# Side-chain changes in a minibinder against a bacterial polyketide cyclase

The target is a bacterial polyketide cyclase.

Target sequence: MTEANEFVYTRVLDAPRELVFKVWSEVEHLKNWWGPVGLELGIAKLDFRPGGIFHYNMRSPEGDVMWGRFVYREIIAPEKIVFINSFSNEEGDAVRAPFSAEFPIEILNTVSFIENEGKTTLTLRGAPLNATEEELIFYSGMFESMEQGFGGTFDQLAEYLTKV

Starting binder sequence: SELAEIVERGGLAVFPRLVETYRRKARRDLRRVRRRLGGGSREAIEAELVRVMSTLLLPLYMYFPMDYPLLVRFAKVLARQAMA

Every structure and every effect on binding described here comes from calculation rather than measurement.

## 1. S54R

Binder S54, in helix 3, becomes arginine. The starting design cannot be placed reliably on the target, so the serine has no assignable contacts. Predicted affinity rises, and this variant becomes the running best. R54 lies against target E62 and D64 and forms a salt bridge with the latter. A long, positive side chain probably anchors the binder at this acidic loop.

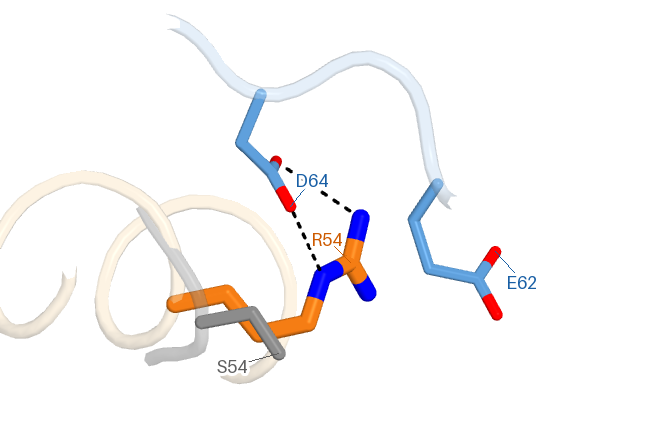
S54R beside target E62 and D64, with the old side chain in gray, the new one in orange and target residues in blue. These views use one predicted model apiece and draw its polar contacts as dashes; the discussion ignores those that don't recur across predictions.

## 2. Y63T

Threonine replaces binder Y63, a helix 3 residue that sits among target F87, F103, M142 and M146. The calculation strongly disfavors the change, and tyrosine stays. The variant has no dependable bound arrangement, which suggests that a short, polar side chain cannot fill this hydrophobic site as the aromatic ring does.

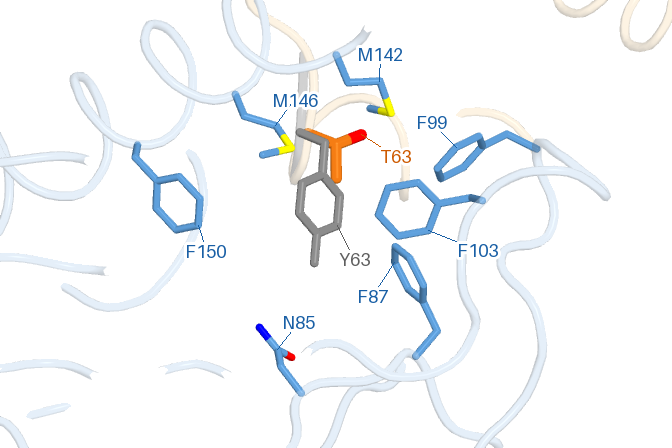
Y63T with target N85, F87, F99, F103, M142, M146 and F150.

## 3. R54K

Binder R54, which touches target E62 and pairs with target D64, becomes lysine. Predicted affinity falls sharply, so arginine is retained. As with serine here, the binder's placement is uncertain. Positive charge alone appears insufficient, and the reach and hydrogen-bonding geometry of arginine's flat guanidinium group may be what suits this loop.

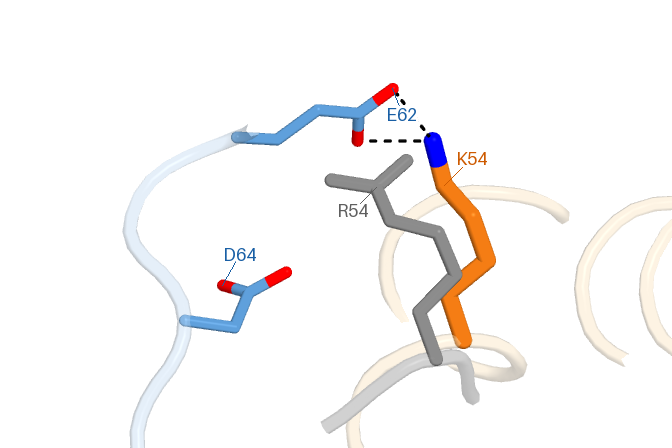
R54K beside target E62 and D64.

## 4. L18V

In helix 2, binder L18 rests against target F99 and is shortened to valine. The change is expected to enhance affinity greatly and joins S54R in the running best. V18 touches target F138 as well as F99. Elsewhere, binder K25 meets target P98, while binder Y68 loses a hydrogen bond to target D64. The smaller side chain may let helix 2 settle more snugly against this nonpolar surface.

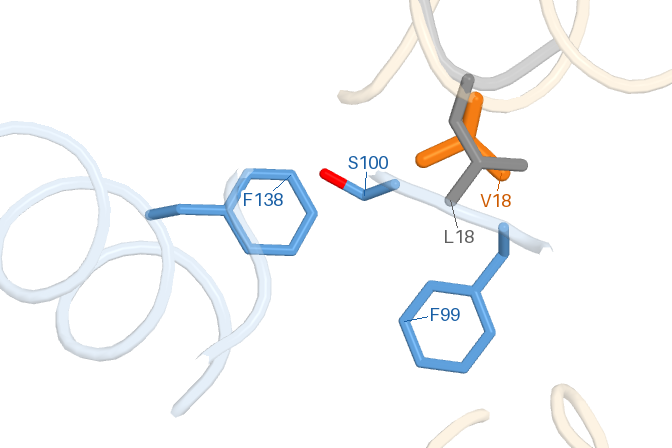
L18V with target F99, S100 and F138.

## 5. P65Y

Binder P65, in the loop after helix 3, contacts target S145 and Q148. Tyrosine in its place is predicted to destabilize the complex and is not kept. Y65 touches target E144 and Q148 and hydrogen-bonds to E144. Binder Y63 also reaches target F99, and binder Y68 regains its bond to target D64. These gains do not explain the result, but losing proline's backbone constraint or its fit against target S145 might.

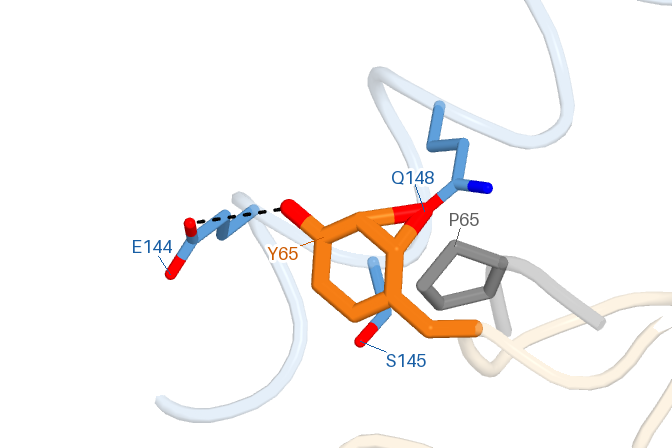
P65Y near target E144, S145 and Q148.

## 6. F64D

Aspartate replaces F64, a binder loop residue lying against target F99, M142 and S145. Predicted binding is essentially unchanged, and the running best keeps phenylalanine. The aspartate only grazes target S145. Binder Y63 loses contact with target M142, while binder Y68 gains contact with target L39. Despite its hydrophobic neighbors, the phenyl ring seems to bring little net benefit.

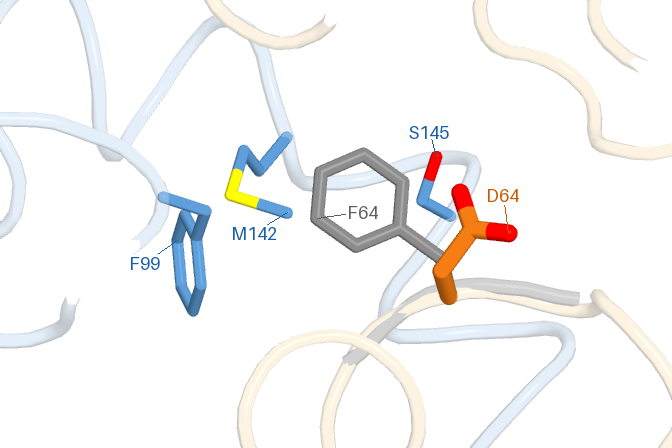
F64D with target F99, M142 and S145.

## 7. F64L

The same binder F64, next to target F99, M142 and S145, now becomes leucine. The calculation shows no clear preference, so the running best stands. L64 makes only glancing contact with target M142 and S145, suggesting that close packing at this position is dispensable.

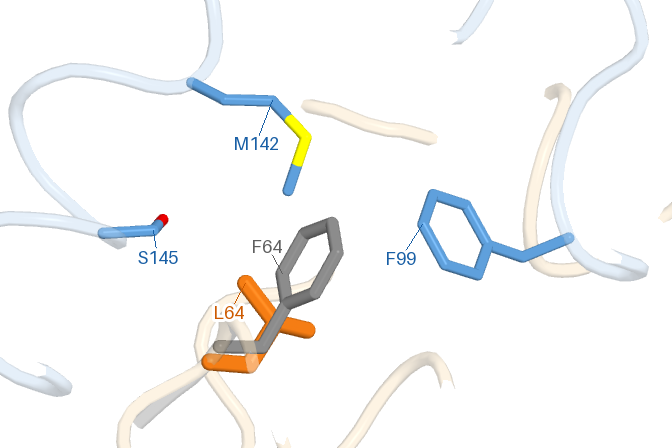
F64L with target F99, M142 and S145.

## 8. T21K

Binder T21, in helix 2, lightly brushes target P98 and F99. With lysine there, predicted binding is reduced, and the change is dropped. K21 presses against target F99, while binder K25 loses its contact with target P98. A long, charged side chain probably fits poorly on this nonpolar patch, where it gains no salt bridge.

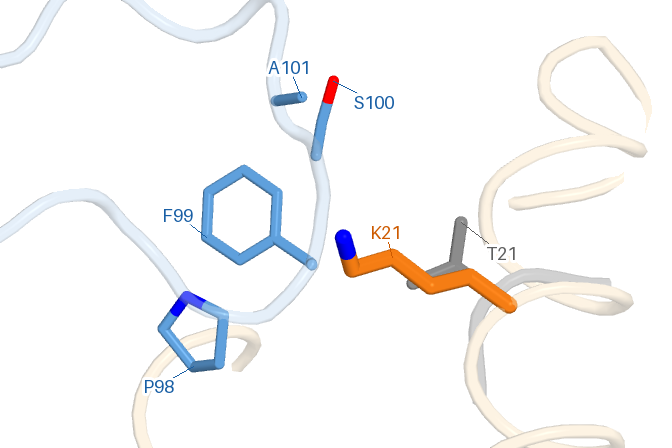
T21K beside target P98, F99, S100 and A101.

## 9. Y61M

Methionine replaces binder Y61 in helix 3. The tyrosine contacts target P36, V37 and L39 and hydrogen-bonds to the V37 backbone. The change is predicted to stabilize the complex and is carried into the running best. M61 keeps the contacts with target P36 and L39 but gives up V37, and target D64 now hydrogen-bonds to binder Y68 instead of binder T55. A slim, flexible side chain may fit this loop well enough to outweigh the lost backbone bond.

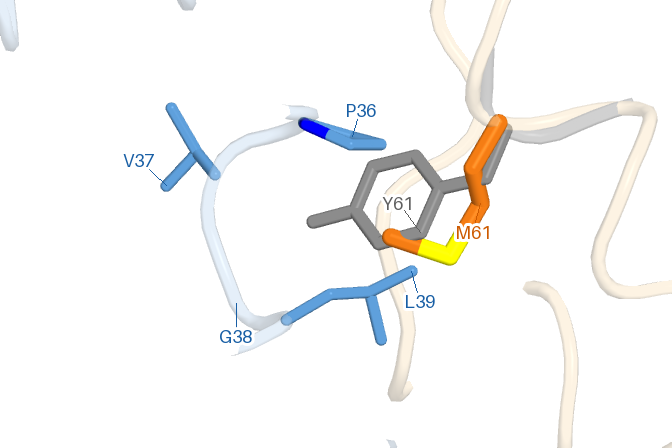
Y61M against target P36, V37, G38 and L39.

## 10. L58K

Binder L58, in helix 3, nestles against target L39, D64, V65 and M66. Changing it to lysine is expected to reduce affinity, so leucine remains. K58 keeps those neighbors and adds a salt bridge to target D64. Binder Y68 moves its hydrogen bond from target D64 to E62 and touches target L39. The new ion pair probably fails to repay the cost of taking a charge out of water into largely hydrophobic surroundings.

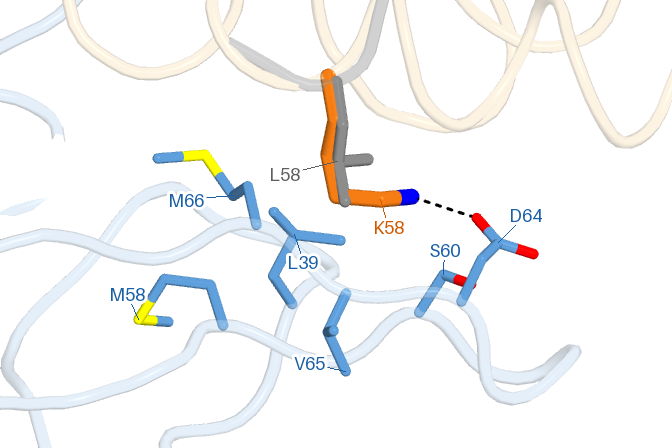
L58K among target L39, M58, S60, D64, V65 and M66.

## 11. F64M

Binder F64, which touches target F99 and M142 in the running best, becomes methionine. Predicted affinity holds about level, and the change is not adopted. M64 retains only the contact with target M142. Together with the aspartate and leucine variants, this points to a position tolerant of quite different side chains.

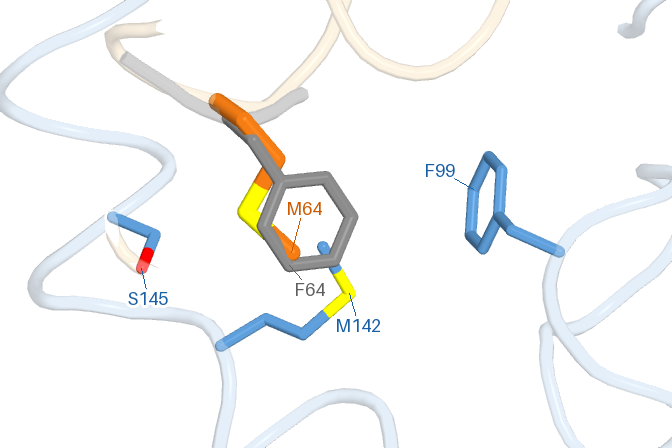
F64M with target F99, M142 and S145.

## 12. M61W

Tryptophan replaces binder M61, which lies on target P36 and L39. The variant is disfavored by the calculation, and methionine stays. W61 contacts target W34, G35, P36, M58 and M66. Binder G11 gains a backbone hydrogen bond to target S145, and binder Y63 gains one to target M146 along with a contact to F150.

However, binder R17 loses its salt bridge to target E102, and binder P59 and M62 part from target M66 and P36, respectively. The bulky indole appears to shift the binder, trading existing interactions for less useful ones.

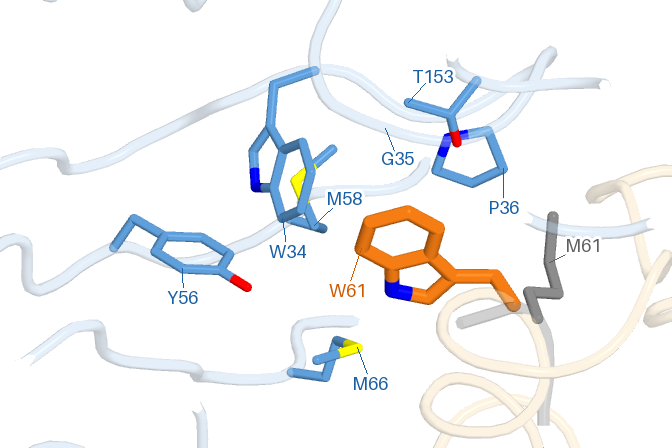
M61W with target W34, G35, P36, Y56, M58, M66 and T153.

## 13. K25F

Binder K25, in helix 2, leans on target P98 and is changed to phenylalanine. Predicted binding is about the same, leaving the running best as it is. F25 also rests on target P98, so the ring apparently offers little beyond what lysine's hydrocarbon stem supplies.

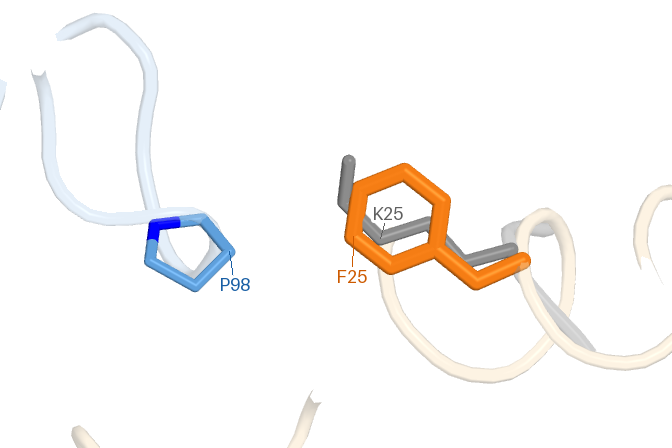
K25F beside target P98.

## 14. P59L

In helix 3, binder P59 fits against target M66, F87, P98 and F99. When it becomes leucine, predicted affinity falls, and proline is retained. L59 loses target F99 while keeping the other neighbors. The larger side chain may hold the helix away from that ring.

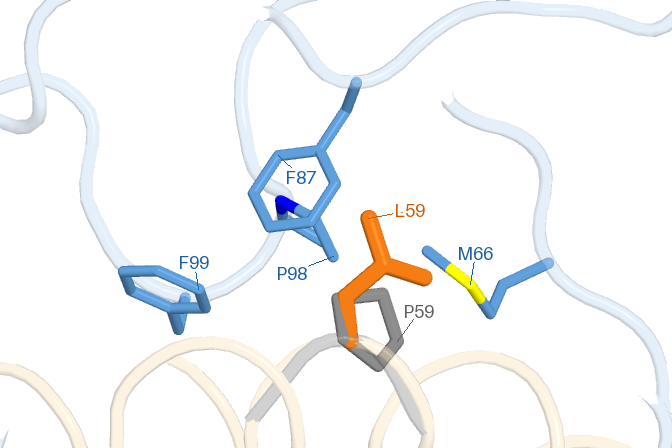
P59L among target M66, F87, P98 and F99.

## 15. F15A

Alanine replaces binder F15, a loop residue that covers target F138, G141 and M142. The change is neither clearly favored nor disfavored by the calculation and is not carried forward. A15 touches only target F138, and binder V18 and Y63 lose contact with target F138 and M142, respectively. The contacts do not explain why this lost packing costs so little.

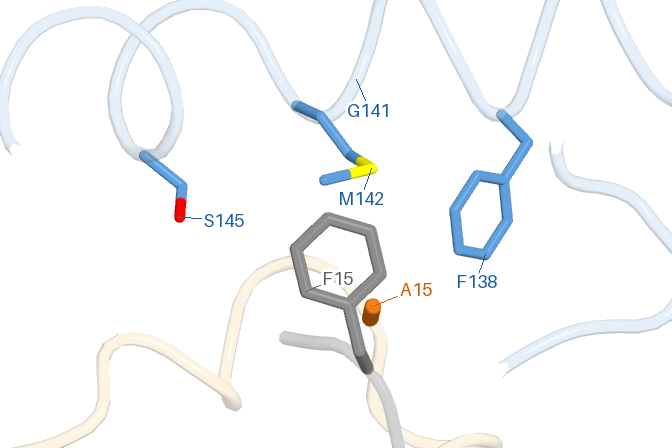
F15A with target F138, G141, M142 and S145.

## 16. L60V

Binder L60, in helix 3, touches target F99 and becomes valine. Little effect on affinity is expected, and the running best keeps leucine. V60 still meets target F99, as binder Y63 now does, and binder T55 regains its hydrogen bond to target D64. Either aliphatic side chain seems adequate here.

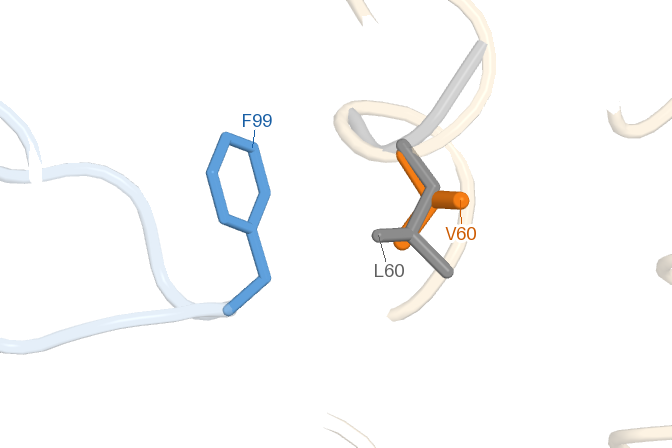
L60V beside target F99.

## 17. P59A

Binder P59, in contact with target M66, F87, P98 and F99, becomes alanine. Predicted affinity scarcely moves, so proline stays. A59 loses target M66 but keeps the rest, and binder Y63 gains contact with target F99. Set beside the leucine variant, this suggests that compactness matters more here than the proline ring itself.

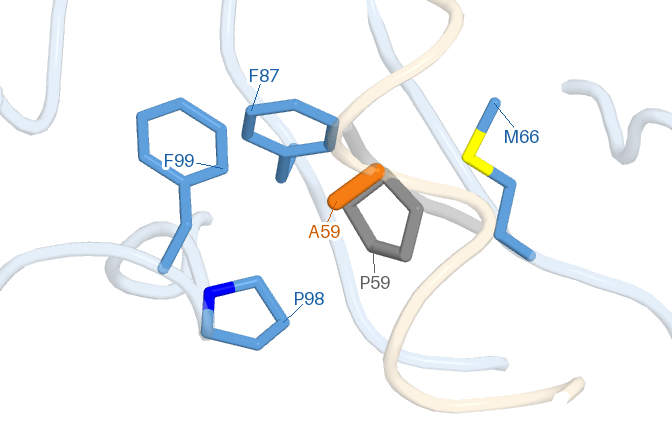
P59A among target M66, F87, P98 and F99.

## The overall best design

The best design carries L18V+S54R+Y61M. The calculation strongly favors it over the start and models its interface with confidence.

Final binder sequence: SELAEIVERGGLAVFPRVVETYRRKARRDLRRVRRRLGGGSREAIEAELVRVMRTLLLPLMMYFPMDYPLLVRFAKVLARQAMA

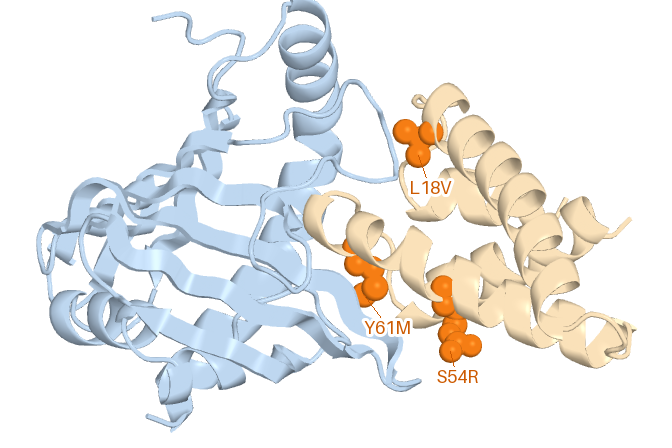
The whole final complex, with the target in pale blue, the binder in pale orange and the side chains of L18V+S54R+Y61M as orange spheres.

## What this target wants from a binder

The predictions favor a largely hydrophobic helix 3 with two especially sensitive positions. Binder position 54 calls for arginine, rather than serine or lysine, to pair with target D64. Position 63 appears to need a large ring such as tyrosine's among target F87, F103, I107, M142 and M146.

Around these, the preferred binder side chains are nonpolar and modest in size: valine at 18 against target F99 and F138, leucine at 58, proline or alanine at 59, methionine at 61 against target P36 and L39, and proline at 65. Binder R17, Y22, M62 and Y68 also contact the target, though no variant tests them directly. Positions 15, 25, 60 and 64 tolerate the single changes tried.

The calculations argue against lysine at binder positions 21 and 58 and against added bulk at 59, 61 and 65. On this surface, a new hydrogen bond or salt bridge does not by itself raise predicted affinity, and a smaller side chain that fits its surroundings can be favored over a larger one.